# Nanobody design against a cupin domain protein

The target is a cupin domain protein from Actinomycetes.

Target sequence: MFVQRASEDGWVDKGARSERLLDEIYGSGYVRNLVVRLERTAQAGEEIGAHAPGTLHHVYVIEGILRTGPLNDPVELRTGDFARFPGDVPHRHESISPRVVAHLVTTLPQIRQFDPIR

Starting nanobody, numbered sequentially like the target: QVQLVESGGGLVQAGGSLRLSCAASGSIYEVPLMGWYRQAPGKQRELVAAILSSGSENYADSVKGRFTISRDNAKNTVYLQMNSLKPGDTAVYYCNLLSVYGDHFEMYWGQGTQVTVSS

Backbone model:
């Protein structure tokens, strides 16, 4: 069993975005498990480029209103909503409410390739 | 860009040992995952061992108890101590790392180093 207590204060500030790393594991693939806090800014959220093939983002909104997803297919999520979308296409996260708190899980599959990659 | 350079490969007799190293250089951010894969001729590339920046380790069943992975987080360097080597361990060994910056995830691979285990 692995437990992290809220009192351990593992938050990392990155401007309008703060992250708390809950867990990282490597089994059949890589999993990165975060809680994120996003503050609304006057500017649109930063565009995030495509990641490695097979990357998935899973988003559950704990508090607030979040616009997220592929640049050409965004979705607005409210408290309690969940979305899963491919991270291997350009995408964005934007806080529509003054503040968003969300659970973000990113997964990458384990690479099993016959041919080399460069 | 990130460059990975493997070293420590070579020819060794069965029962022998080798230590592989892989150092990362370039524009490096957070590196939560480093690992070693291998590919024998005519076979698919397979995971040998992986290590998280937390120190958590994962091994293929075929190498458990014989191989030990370790990393130096400050130097972004990963090592593979290979003991009790068998002819079936003959392969090109590749290191890799995952670089993370915000929601930006990038996987980098080394060029590979040959390990040959003679009977």
């Amino acid at each position: 069993m692995f437990v992290q207590r809220a009192s351990e204060d593992g938050w990392v500030d990155k401007g309008a975005r703060s992250e708390r790393l809950l867990d990282e594991i490597y089994g059949s693939g890589y999993v990165r498990n975060l809680v994120v806090r996003l503050e609304r800014t006057a500017q649109a959220g930063e565009e995030i480029g495509a990641h490695a093939p097979g990357t998935l983002h899973h988003v559950y909104v704990i508090e607030g209103i979040l616009r997220t997803g592929p640049l050409n297919d965004p979705v607005e999520l409210r408290t309690g909503d969940f979305a899963r979308f491919p991270g291997d296409v350009p995408h964005r996260h934007e806080s529509i409410s003054p503040r968003v708190v969300a659970h973000l899980v990113t997964t990458l599959p384990q690479i099993r390739q016959f041919d080399p990659i460069r | 860009q990130v460059q990975l350079v493997e070293s420590g490969g070579g020819l060794v007799q069965a029962g022998g040992s080798l230590r592989l190293s892989c150092a990362a250089s370039g524009s490096i951010y957070e590196v939560p995952l480093m690992g070693w894969y291998r590919q024998a001729p005519g076979k698919q590339r397979e995971l040998v061992a992986a290590i998280l920046s937390s120190g958590s380790e994962n091994y293929a069943d075929s190498v458990k108890g014989r191989f030990t992975i370790s990393r130096d987080n400050a130097k972004n360097t990963v090592y593979l101590q290979m003991n009790s080597l068998k002819p079936g361990d003959t392969a090109v060994y590749y290191c890799n790392l995952l670089s993370v910056y915000g929601d930006h995830f990038e996987m980098y691979w080394g060029q590979g180093t040959q390990v040959t285990v003679s009977s």

All structures and binding effects here are computed predictions, not experimental measurements.

## CDR1 and CDR3

Q: Binder Glu30 forms a salt bridge with target Arg32 near target Glu24, and binder Leu33 packs against target Tyr26 and Tyr30. Does Glu30→Arg with Leu33→Tyr reduce affinity?

A: Yes, predicted affinity falls sharply, and no reliable binding arrangement emerges. Arginine may repel target Arg32, though either substitution could be responsible.

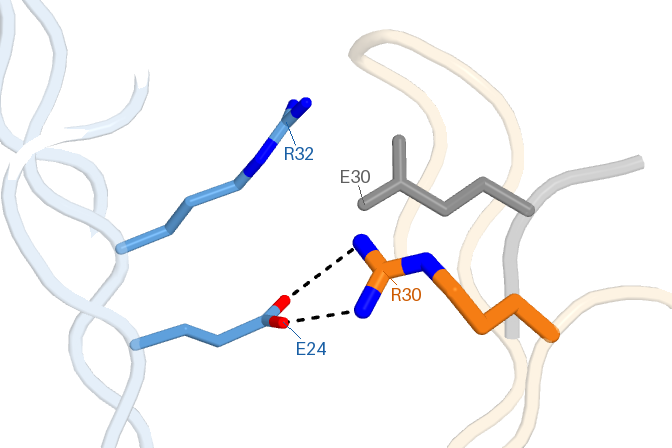
Glu30→Arg near target Glu24 and Arg32, with the old side chain gray, the new one orange and target residues blue. Here and below, any dashes link polar atoms that lie close in one sampled model; some don't hold up in repeat predictions, and the text doesn't count them.

Q: Binder Phe105 sits among target Tyr30, Arg32, His51, His57, Thr106 and Leu108. Does Phe105→Tyr, with Leu33→Tyr again, push affinity up or down?

A: Down, in the prediction. Binder Tyr33 keeps leucine's partners. Binder Tyr105 stops packing against target Tyr30 and His51 but adds a backbone hydrogen bond with target Ala52. These contacts leave the cause unclear.

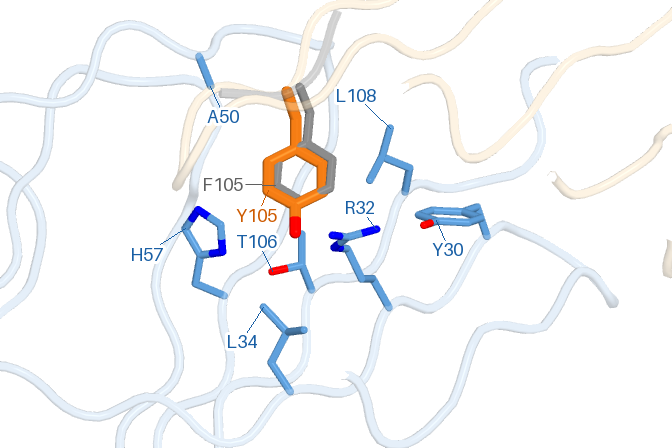
Phe105→Tyr among target Tyr30, Arg32, His57, Thr106 and Leu108.

Q: Binder Glu106 has no lasting target contact. Suppose Glu106→Phe accompanied Phe105→Tyr. Would this variant bind more poorly?

A: No, it is predicted to bind better and becomes the running best. Binder Tyr105 keeps most of phenylalanine's packing and bonds to the backbone of target Ala52. Binder Phe106 rests on target Ala50 and His51, plausibly turning an idle position into useful packing.

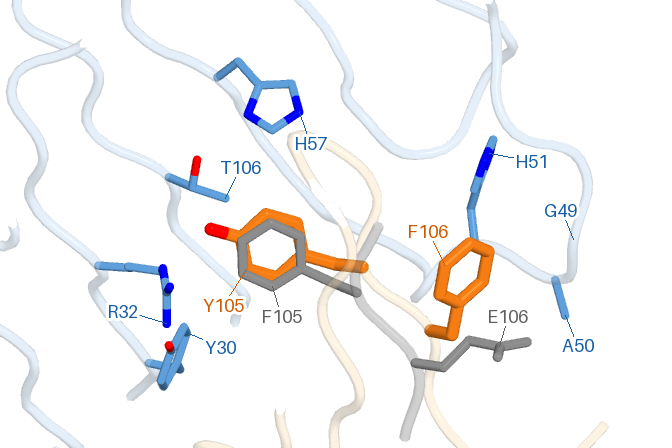
Phe105→Tyr and Glu106→Phe beside target Tyr30, Ala50, His51 and His57.

## CDR2 and CDR3

Q: Binder Asn58 touches target Tyr26, while binder Asp103 pairs with target Arg17 and hydrogen-bonds to target His57, His91 and His93. With Asn58→Ser and Asp103→Ser, would binding remain the same?

A: Yes, roughly, in the model, and the running best stands. Binder Ser58 only grazes target Tyr26. Binder Ser103 hydrogen-bonds to target Arg17 and His51 and packs against target Ile48, which may offset the losses.

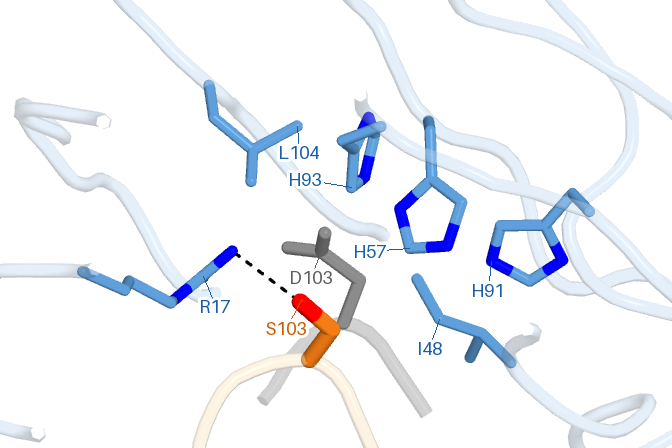
Asp103→Ser near target Arg17, Ile48, His57, His91 and His93.

Q: Binder Tyr105 occupies the pocket around target Tyr30 and His57, and binder Phe106 covers target Ala50 and His51. Would you expect Tyr105→Leu with Phe106→Gly to destabilise the complex?

A: Yes, the modelled complex is greatly destabilised, and the binder shifts. Binder Leu105 packs against only target Tyr30 and Thr106, while binder Gly106 makes no lasting contact. Removing both rings probably sacrifices too much packing.

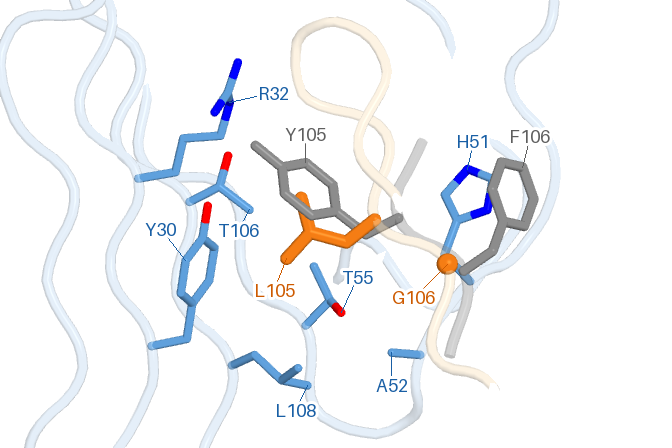
Tyr105→Leu and Phe106→Gly near target Tyr30, His51, Ala52 and Thr106.

Q: Binder Val100 brushes target Arg32, and binder Phe106 lies on target Ala50 and His51. What would you expect from Val100→Ala with Phe106→Leu?

A: Expect weaker binding. Binder Ala100 remains marginal, and binder Leu106 reaches only target Ala50. A flat ring may suit target His51 better than a branched chain.

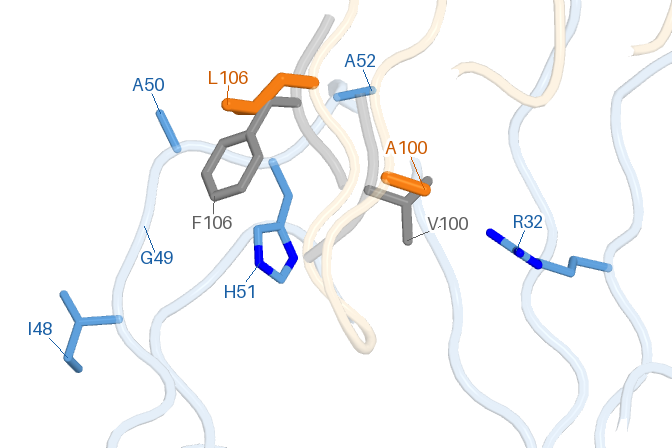
Phe106→Leu and Val100→Ala near target Arg32, Ala50 and His51.

Q: Binder Leu52 spans target Glu24, Ile25, Tyr26 and Tyr30. Does Leu52→Val, with Phe106→Met over target Ala50 and His51, reduce affinity?

A: Yes, computed affinity decreases. The shorter binder Val52 misses both tyrosines, and the flexible binder Met106 finds no stable partner. Either loss could matter.

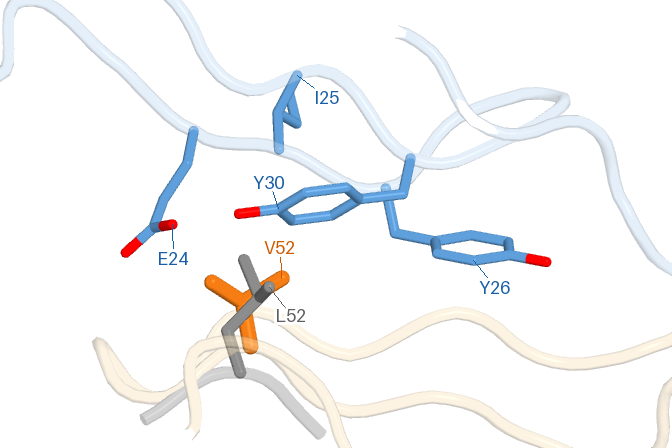
Leu52→Val beside target Glu24, Ile25, Tyr26 and Tyr30.

Q: Binder Glu30 pairs with target Arg32, which also lines the pocket holding binder Tyr105. Does Glu30→Gln with Tyr105→Glu push affinity up or down?

A: Far down, by prediction. Neutral binder Gln30 gives up the salt bridge. Binder Glu105 hydrogen-bonds to target His57 but packs against only target Thr106, probably a poor return for placing a charge where a ring fits.

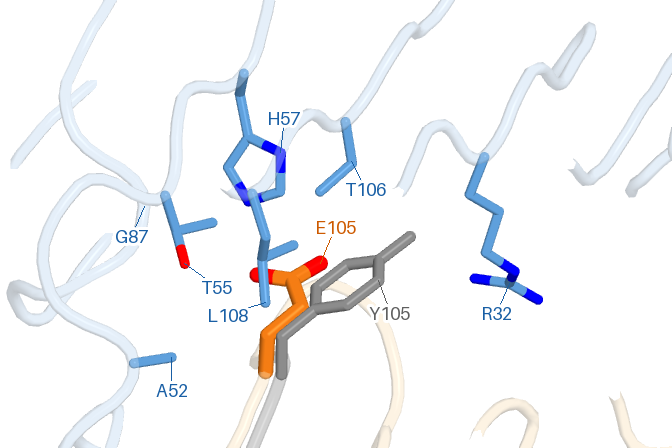
Tyr105→Glu near target Arg32, His57, Thr106 and Leu108.

Q: Suppose Leu52→Ile altered the contact with target Glu24, Ile25, Tyr26 and Tyr30, and Phe106→Val the contact with target Ala50 and His51. Would the binder be poorer?

A: Yes, it is predicted to be poorer. Binder Ile52 retains only target Glu24, and binder Val106 only target Ala50. Isoleucine matches leucine in size, so branching near the backbone may be the drawback, as with valine.

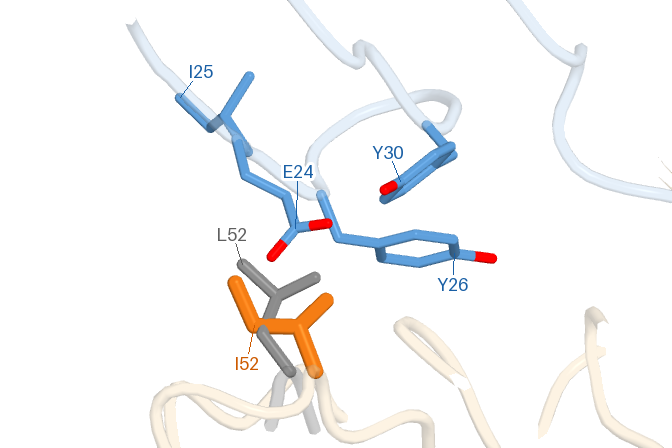
Leu52→Ile beside target Glu24, Ile25, Tyr26 and Tyr30.

Q: Binder Asn58 rests on target Tyr26, and binder Tyr105 fills its pocket. If Asn58→Gly and Tyr105→Thr were the only differences from the running best, would binding remain the same?

A: No, predicted binding drops steeply, and the binder moves. Binder Gly58 leaves target Tyr26. Binder Thr105 hydrogen-bonds to target His51, Ala52 and Thr55, but these bonds apparently cannot replace the ring's packing.

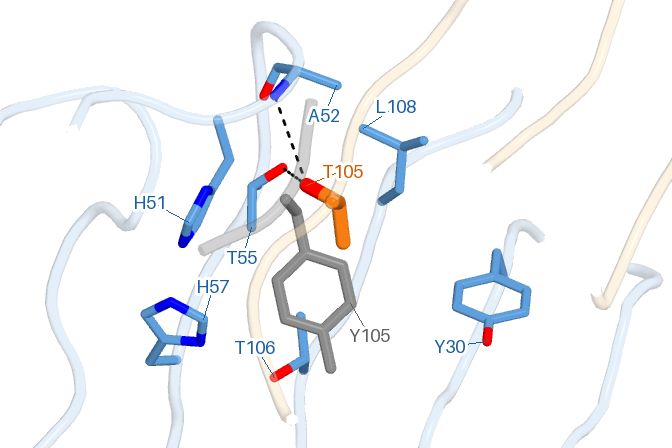
Tyr105→Thr near target His51, Ala52, Thr55 and His57.

## Along the CDR3 loop

Q: Binder Gly102 lightly touches target Arg17 and Glu19, and binder Met107 packs against target Ala52. Would you expect Gly102→Leu with Met107→Tyr to destabilise the complex?

A: No, the modelled complex is stabilised, and this variant becomes the running best. Binder Leu102 packs against target Arg17 and bonds to it through the backbone. Binder Tyr107 spans target Ala52, Leu108 and Ile111. Both plausibly bury more nonpolar surface.

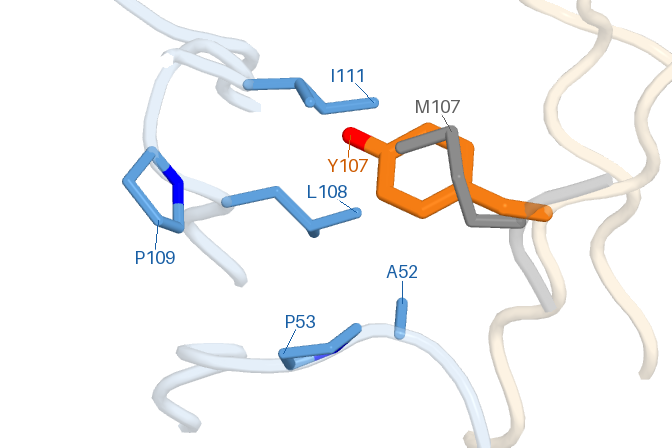
Met107→Tyr beside target Ala52, Leu108 and Ile111.

Q: Binder Val100 and Tyr101 only skim target Arg32 and Glu46, respectively. What would you expect from Val100→Arg with Tyr101→Lys?

A: Expect stronger binding, so both carry forward into the running best. Binder Arg100 forms a salt bridge with target Glu19, and binder Lys101 with target Glu47. These pairings seem to outweigh the arginine's closeness to the positive target Lys14, Arg17 and Arg32.

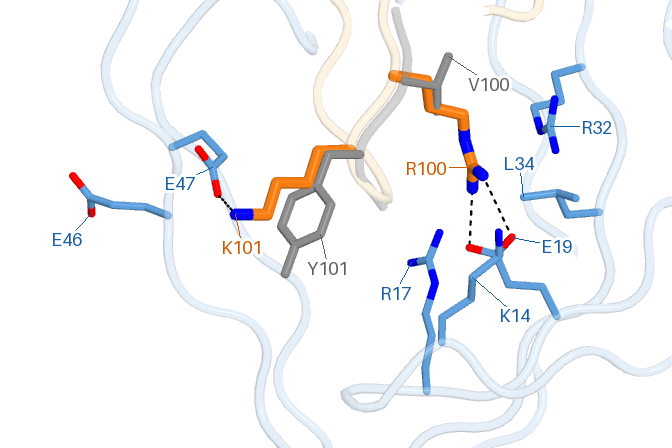
Val100→Arg and Tyr101→Lys near target Glu19, Arg32, Glu46 and Glu47.

Q: Binder Leu98 packs against target Tyr30 and Leu108, and binder Tyr107 against target Ala52, Leu108 and Ile111. Does Leu98→Phe with Tyr107→Met reduce affinity?

A: Yes, predicted affinity falls greatly. Both positions keep their partners, and binder Phe98 adds target Ala52, but binder Glu30 loses its salt bridge and binder Tyr105 leaves target Leu108. Earlier running bests carried Met107, so crowding by Phe98 is a plausible but unproven cause.

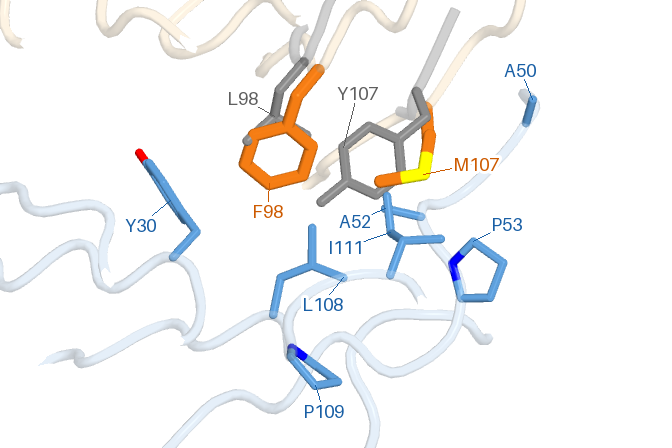
Tyr107→Met and Leu98→Phe near target Tyr30, Ala52, Leu108 and Ile111.

Q: At those same positions, which both touch target Leu108, does Leu98→Arg with Tyr107→His push affinity up or down?

A: Steeply down in the prediction, with no dependable placement of the binder. This greasy patch probably accommodates a bulky charge poorly, and histidine offers it less nonpolar surface.

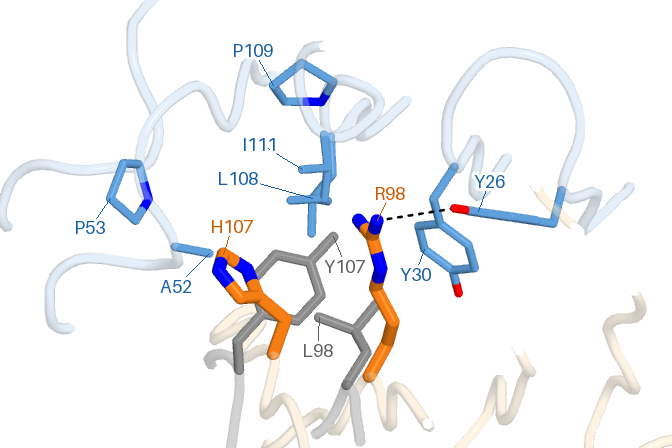
Leu98→Arg and Tyr107→His near target Tyr30, Leu108 and Ile111.

Q: Binder Arg100 pairs with target Glu19. Binder His104 touches target Glu47 and His91 and hydrogen-bonds to target His51. Suppose Arg100→Phe and His104→Leu were present. Would the binder be poorer?

A: Yes, much poorer in the model. Binder Phe100 packs against target Arg32, and binder Leu104 against target Ile48, Gly49 and His51, but their polar bonds vanish. Binder Glu30 and Lys101 also lose their salt bridges, suggesting a disrupted polar network.

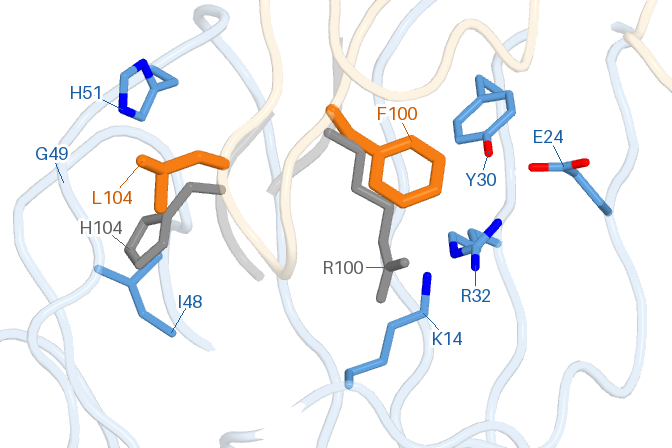
His104→Leu and Arg100→Phe near target Arg32, Ile48, Gly49 and His51.

Q: Binder Arg100 bridges to target Glu19, and binder Tyr105 packs against target His57, Thr106 and Leu108. With Arg100→Gly and Tyr105→His, would binding remain the same?

A: No, predicted binding drops sharply, and no credible complex emerges. Glycine removes the salt bridge and may loosen the loop, while histidine's smaller, more polar ring may underfill the pocket.

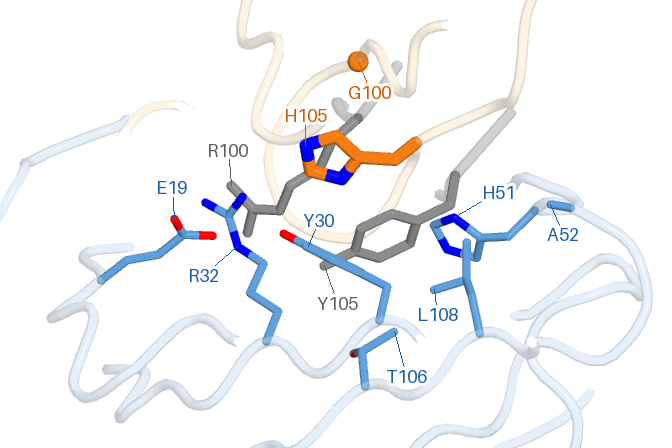
Tyr105→His and Arg100→Gly near target Glu19, Arg32, Thr106 and Leu108.

## What the target wants

The overall best carries Val100→Arg, Tyr101→Lys, Gly102→Leu, Phe105→Tyr, Glu106→Phe and Met107→Tyr, all in CDR3. It is predicted to bind far better than the starting nanobody.

Final sequence: QVQLVESGGGLVQAGGSLRLSCAASGSIYEVPLMGWYRQAPGKQRELVAAILSSGSENYADSVKGRFTISRDNAKNTVYLQMNSLKPGDTAVYYCNLLSRKLDHYFYYWGQGTQVTVSS

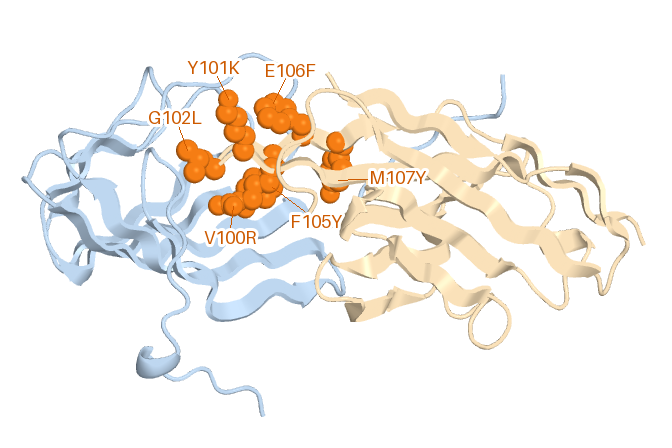
The whole final complex, with the target pale blue, the binder pale orange and substituted side chains as orange spheres.

Substitutions came in pairs, so individual contributions remain inferences. The predictions favor a large aromatic ring at binder 105, in the pocket of target His57, Thr106 and Leu108. They also favor phenylalanine at binder 106 over target Ala50 and His51, and tyrosine at binder 107 over target Ala52, Leu108 and Ile111. Leucine suits binder 52 against target Tyr26 and Tyr30, binder 98 against target Tyr30 and Leu108, and binder 102 against target Arg17.

Around this packing, the predictions favor matched polar partners: binder Glu30 with target Arg32 and Lys14, binder Arg100 with target Glu19, binder Lys101 with target Glu47, and binder His104 with target His51. Binder 58 and 103 appear to tolerate serine together.

They disfavor variants that shrink the rings at binder 105 or 106, put valine or isoleucine at binder 52, add bulk or charge at binder 98, or remove the salt bridges at binder 30 or 100.